A binder for this site must cover a sheet surface where nonpolar side chains alternate with polar threonines and a serine, while accommodating charges of both signs nearby. The target is a DUF4251 domain-containing protein from a Sphingobacteriales bacterium. Every structure and outcome here is computed, and none comes from a binding measurement.

Target sequence: MKRKLLSTALAVCLLSLHSFSQEINFRSAKEKEVNKKTLFSSAAERISITTNQIQNLFSLPTGKGTSIRFAGNLQLVGQVVTNEQQPNLQTFTMKCTNYPGALLTISKVTLQDGSVMYTGAILNHQSKDIIMLEKDDAGNYAWQKKNLSELIQD

The starting minibinder has 67 residues and faces the target with three strands, a helix and connecting loops.

Starting sequence: MMKVKEKKLFKDPDGDPLIKFTISVTVEENGKKVEKLFALTIPLDEELSDEDEAEEIAEAIAKKQLQ

This is the structural model for those sequences.
Amino acid sequence: MKRKLLSTALAVCLLSLHSFSQEINFRSAKEKEVNKKTLFSSAAERISITTNQIQNLFSLPTGKGTSIRFAGNLQLVGQVVTNEQQPNLQTFTMKCTNYPGALLTISKVTLQDGSVMYTGAILNHQSKDIIMLEKDDAGNYAWQKKNLSELIQD
Amino acid sequence: MMKVKEKKLFKDPDGDPLIKFTISVTVEENGKKVEKLFALTIPLDEELSDEDEAEEIAEAIAKKQLQ
Repeated sequence: MKRKLLSTALAVCLLSLHSFSQEINFRSAKEKEVNKKTLFSSAAERISITTNQIQNLFSLPTGKGTSIRFAGNLQLVGQVVTNEQQPNLQTFTMKCTNYPGALLTISKVTLQDGSVMYTGAILNHQSKDIIMLEKDDAGNYAWQKKNLSELIQD
Repeated sequence: MMKVKEKKLFKDPDGDPLIKFTISVTVEENGKKVEKLFALTIPLDEELSDEDEAEEIAEAIAKKQLQ
């Protein structure tokens, strides 16, 4: 006589899938709280920057080590990774060595009316803080420190 | 609305992974819809879950640029 072994094997497999799903949820909850660090504590909360300072970054060649000093105790030391030009979008990326794992990323966007808009950030994906390029009500740009979790919740 | 138009995974000169997002945001100005493009590059760990988190960060940054 043959046993109905197929039904027993199927039930065991379904139970194993249940346990695997629970482990994933537990791991995710544990990871969200513990290992993020503040990276930019030495820099001022808000640092004015001119459009000329931003535009000058796009003159830096890729692969070259460079040092960029902003006001407010913000200096970026590192290497230009990309400096790309497309018809209406220029992009600049620099890997920072003095803020480990941090990346400076900036775009120059040319709108249809010919006006220019800058966007950008200085971020390490694994830190609590980020520095964003912001434009105030008067149209002036600044580096603004933010909490990354508050940014995402919006 | 916001739409990710391109994801490009690449490596820096040291071999560390980066991801570039090109994001389109459609906004209404003077009663007309206008498309704006943003590009952001974000560092990754090599785990796949970091791409989704990086995309969320890139979208949040792009959204803030409109405020």

Substitutions are always in the binder. Each variant is compared with its parent sequence, the best design so far.

## D12E and Q65M

What happens with D12E in strand 1 and Q65M in the helix?

The variant scores below the parent sequence and is dropped. E12 keeps the salt bridge to target K95 but leaves target V81, and binder D14 and D16 lose their bridges. M65 lies against target T119 and M132 without glutamine's hydrogen bond to the target L133 backbone. That bond may matter, though neither substitution is isolated.

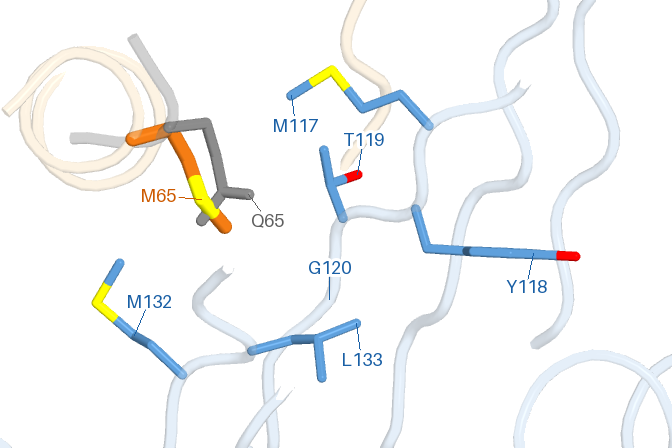
Q65M near target T119, M132 and L133, with the old side chain gray, the new one orange and target residues blue. Only one of the repeated predictions is pictured each time, with dashes for its possible hydrogen bonds; some don't hold up in repeat predictions, and the text doesn't count them.

## A54V and K63R

How do the helix substitutions A54V and K63R fare?

Predicted binding is about the same, so the parent sequence stays. The larger V54 reaches target H125, but binder E53 loses its hold there, possibly an even trade. R63, like lysine, only grazes target D154.

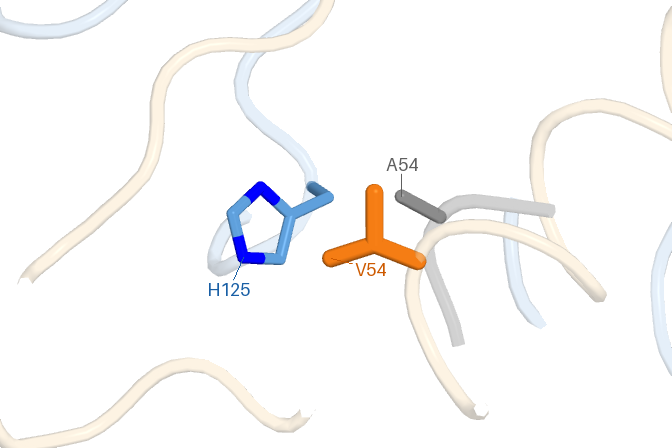
A54V beside target H125.

## D14N and I57E

What follows from D14N in a loop and I57E in the helix?

The modelled interaction gets weaker, and both are discarded. Neutral N14 loses the salt bridge to target K95. I57 rests on target L148 and I152, whereas E57 leaves L148 and hydrogen-bonds to target H125. A charge beside this nonpolar patch may be costly, but either substitution could contribute.

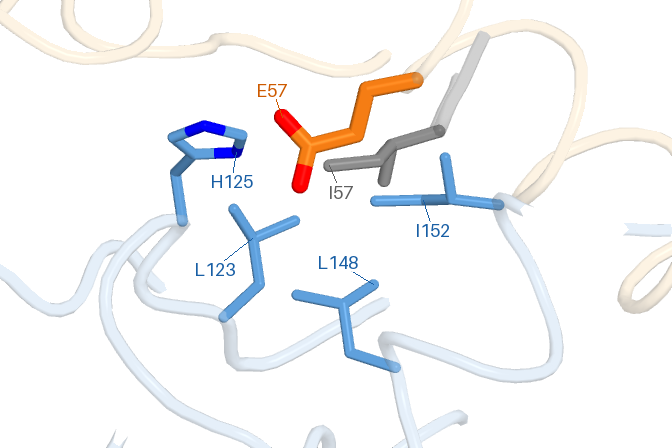
I57E among target H125, L148 and I152.

## L44Q and Q65Y

Does pairing L44Q in a loop with Q65Y make a difference?

This variant scores level with the parent sequence, which stays. Position 44 has no lasting target contact either way. Y65 retains a hydrogen bond to the target backbone at L133 and adds one at G120, suggesting that tyrosine can fill glutamine's polar role.

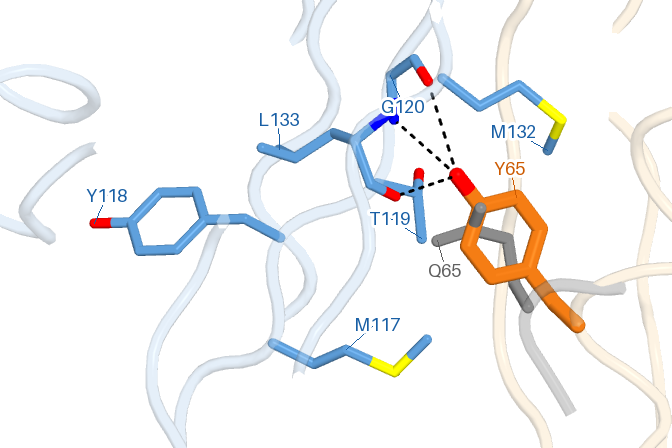
Q65Y near target T119, G120, M132 and L133.

## D16E

What does lengthening a strand 2 acid through D16E do?

It leaves predicted binding essentially unchanged and is not kept. E16 loses aspartate's salt bridge to target K95, so that pairing appears dispensable.

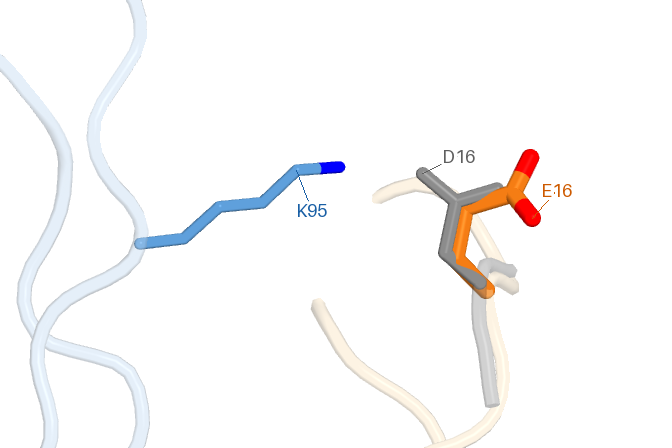
D16E with target K95.

## K64L

How does K64L in the helix affect the design?

The modelled interaction holds steady, and the parent sequence remains. Leucine covers target M132 and L151, as lysine's hydrocarbon stem does. The lost salt bridge to target D154 seems to contribute little overall.

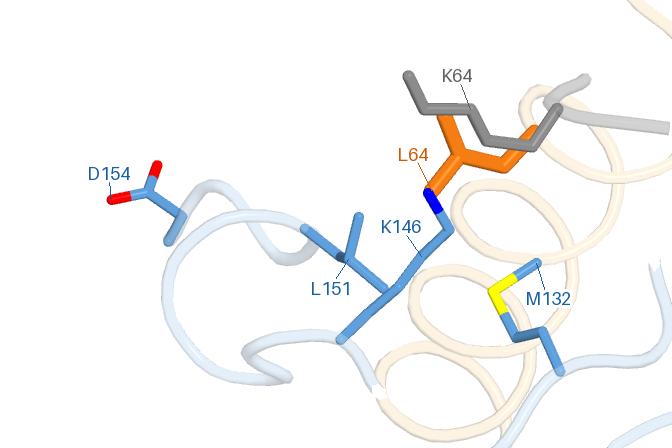
K64L near target M132, L151 and D154.

## D16Q

What if D16Q removes the charge at position 16?

The variant is an equivalent predicted binder and is set aside. Q16 merely brushes target K95, again suggesting that this position needs no salt bridge.

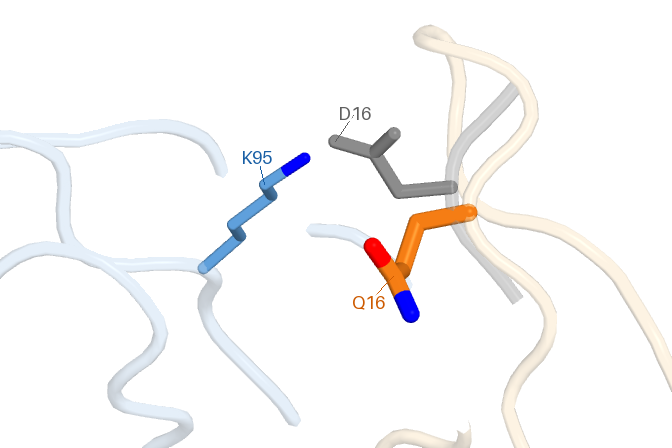
D16Q with target K95.

## K64E

What comes of the charge reversal K64E?

It is predicted to improve binding and enters the parent sequence. E64 still lies against target M132 and L151, but exchanges the salt bridge to target D154 for one to target K146, despite the like charge of target E134 nearby. Since leucine brings no gain here, the new pairing probably matters more than removing lysine.

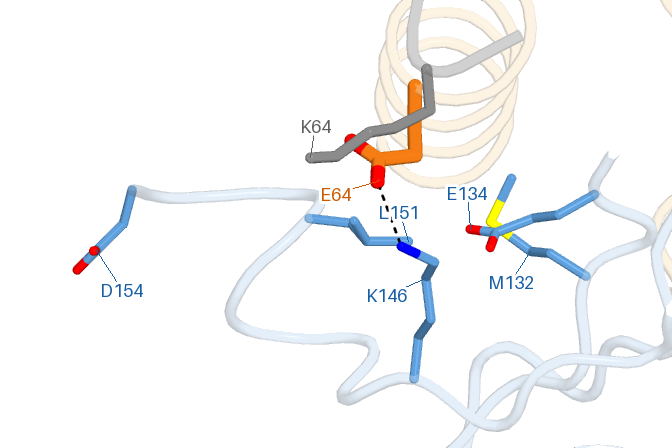
K64E among target M132, E134, K146, L151 and D154.

## D14E and I61V

Where do D14E in a loop and I61V in the helix leave the design?

It scores above the parent sequence, and both carry forward. E14 preserves the salt bridge to target K95. The smaller V61 stays on target I130 and M132 but no longer reaches target L123. These contacts do not explain the gain or show which substitution supplies it.

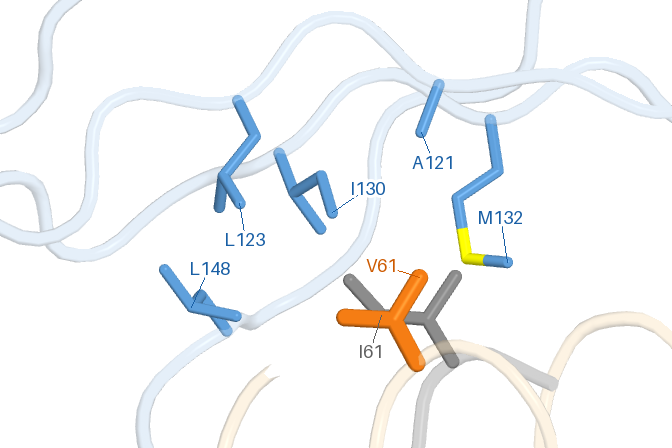
I61V near target L123, I130 and M132.

## L37I and E64G

What is the effect of L37I in strand 3 together with E64G?

The pair is predicted to impair binding and is dropped. I37 remains on target L89 and V109 and adds a backbone hydrogen bond to target T119. G64 gives up the bridge to target K146 and most contact with target M132 and L151. Glycine also tends to destabilize helices, making it the likelier cause, though this is unproven.

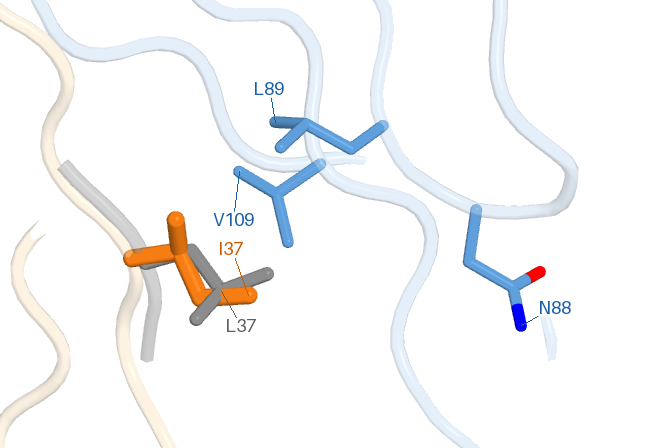
L37I beside target N88, L89 and V109.

## L18G and K36R

How does the design respond to L18G in strand 2 and K36R in strand 3?

It becomes a poorer predicted binder, so neither is kept. G18 loses leucine's contact with target L103, while position 36 shifts from target M117 to L111. Glycine may leave a gap or loosen the strand, but its effect cannot be separated from arginine's.

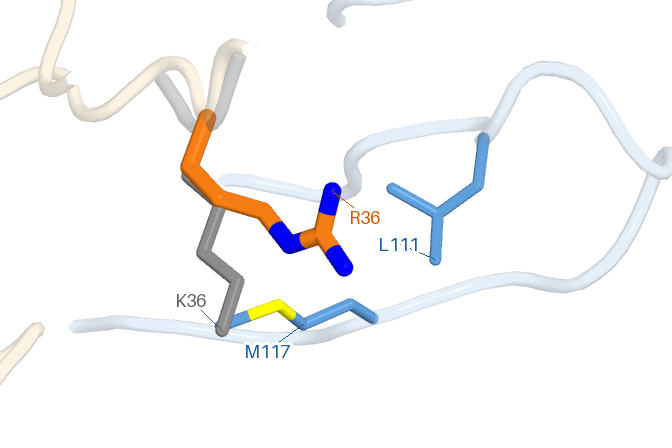
K36R with target L111 and M117.

## D12L

What happens when D12L makes a strand 1 position nonpolar?

Predicted binding hardly moves, and the parent sequence stays. L12 only skims target V81, and the bridges from binder positions 12, 14 and 16 to target K95 all disappear. This acidic cluster therefore seems to add little, perhaps because water competes for exposed charges.

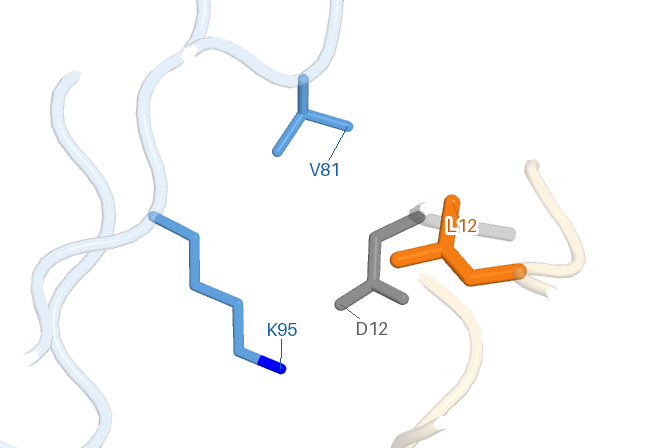
D12L near target V81 and K95.

## K8R and E47S

How do K8R in strand 1 and E47S in a loop compare with the parent sequence?

They score about level with it and are not adopted. R8 maintains the salt bridge to target E84. S47 trades a bridge to target K32 for hydrogen bonds to target H125 and Q126, plausibly a balanced exchange.

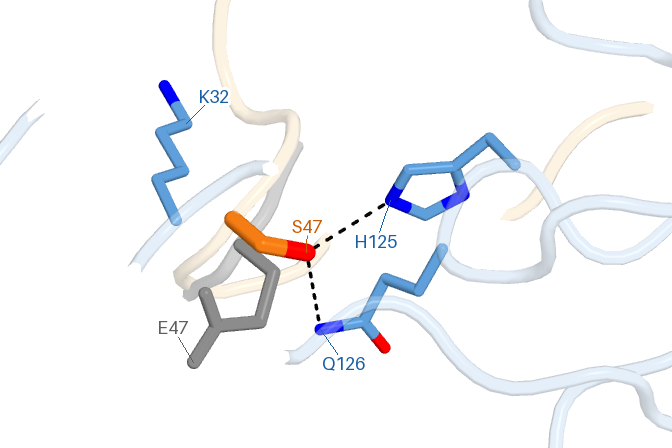
E47S among target K32, H125 and Q126.

## K8R and S49N

What if K8R comes with the loop substitution S49N instead?

The modelled interaction is much the same, so the parent sequence stands. Either basic residue pairs with target E84, and neither serine nor asparagine at binder position 49 steadily touches the target.

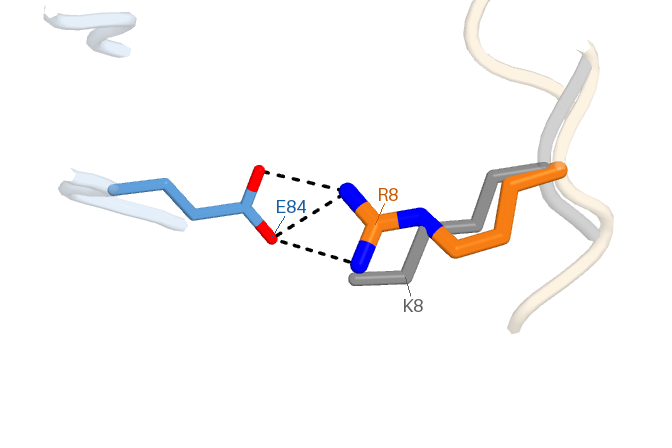
K8R beside target E84.

## P13F and I42L

What results from P13F in a loop and I42L in strand 3?

The variant is a better predicted binder and becomes the parent sequence. Where proline touches only target V81, the aromatic ring also covers target T62, G63 and Q79. L42 sits on target L123 as isoleucine does. Broader burial by F13 is a plausible explanation, although neither substitution is tested alone.

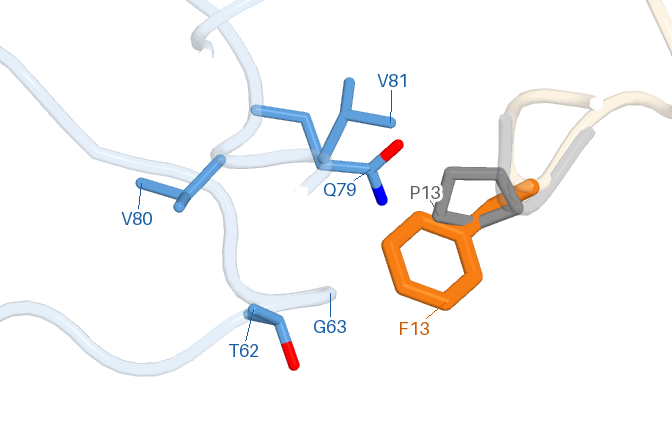
P13F near target T62, G63, Q79 and V81.

## T41I and Q65I

How do T41I in strand 3 and Q65I in the helix fare together?

The modelled interaction gets far weaker, and both are rejected. I41 keeps the backbone hydrogen bond to target T105 but lacks the hydroxyl that bonds to target T93. I65 still touches target T119 and M132 but loses the bonds to the target backbone at G120 and L133. Covering polar groups without supplying partners probably explains the drop, with each substitution's share unknown.

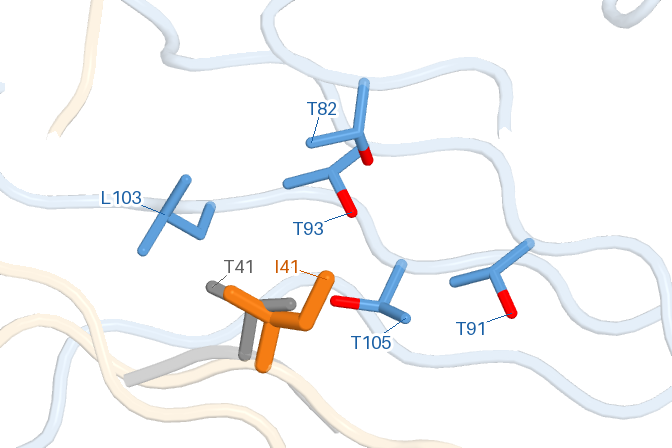
T41I among target T91, T93, L103 and T105.

## L37W

What does the added bulk of L37W do in strand 3?

Predicted binding is about unchanged, and leucine stays. W37 meets the same target residues, L89 and V109, and adds a backbone hydrogen bond to target T119. The position appears to tolerate bulk without rewarding it.

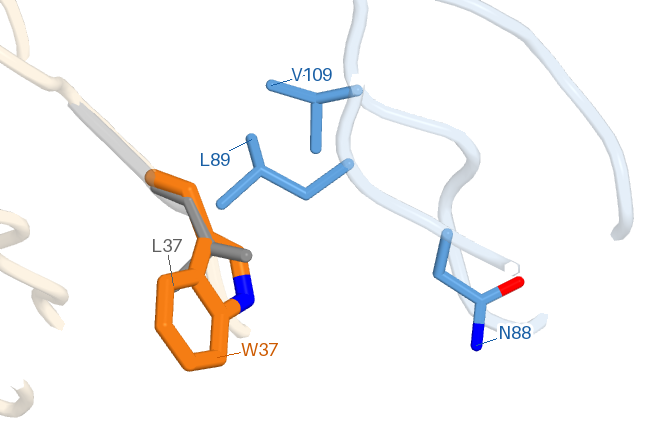
L37W beside target N88, L89 and V109.

## The resulting design

The best design carries P13F, D14E, I42L, I61V and K64E. It scores far above the start, and its interface is predicted with confidence.

Final sequence: MMKVKEKKLFKDFEGDPLIKFTISVTVEENGKKVEKLFALTLPLDEELSDEDEAEEIAEAVAKEQLQ

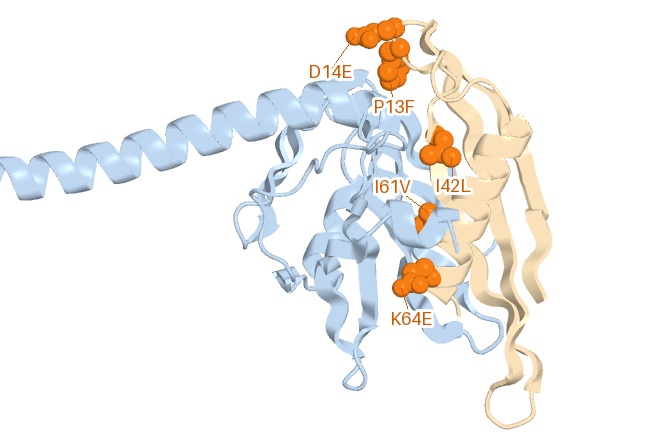
The final complex, with the target pale blue, the binder pale orange and side chains that differ from the start as orange spheres.

## What this target wants

The predictions favor nonpolar coverage combined with well-placed hydrogen bonds. In binder strand 3, T41 bonds to target T93 and T105, flanked by hydrophobic residues at 37 and 42. In the helix, nonpolar I57 and V61 cover target I152, I130 and M132, while position 65 suits a side chain that can bond to the target backbone, such as glutamine or tyrosine.

An acid at binder position 64, facing target K146, is the only gain isolated by a single substitution. An aromatic ring at binder position 13 also appears favored, on paired evidence. Salt bridges to target K95 seem optional.

The predictions argue against glycine at binder positions 18 and 64, an acid at 57, and especially the loss of side-chain hydrogen bonding at 41 and 65 together. Each of these cautions comes from a variant with two substitutions.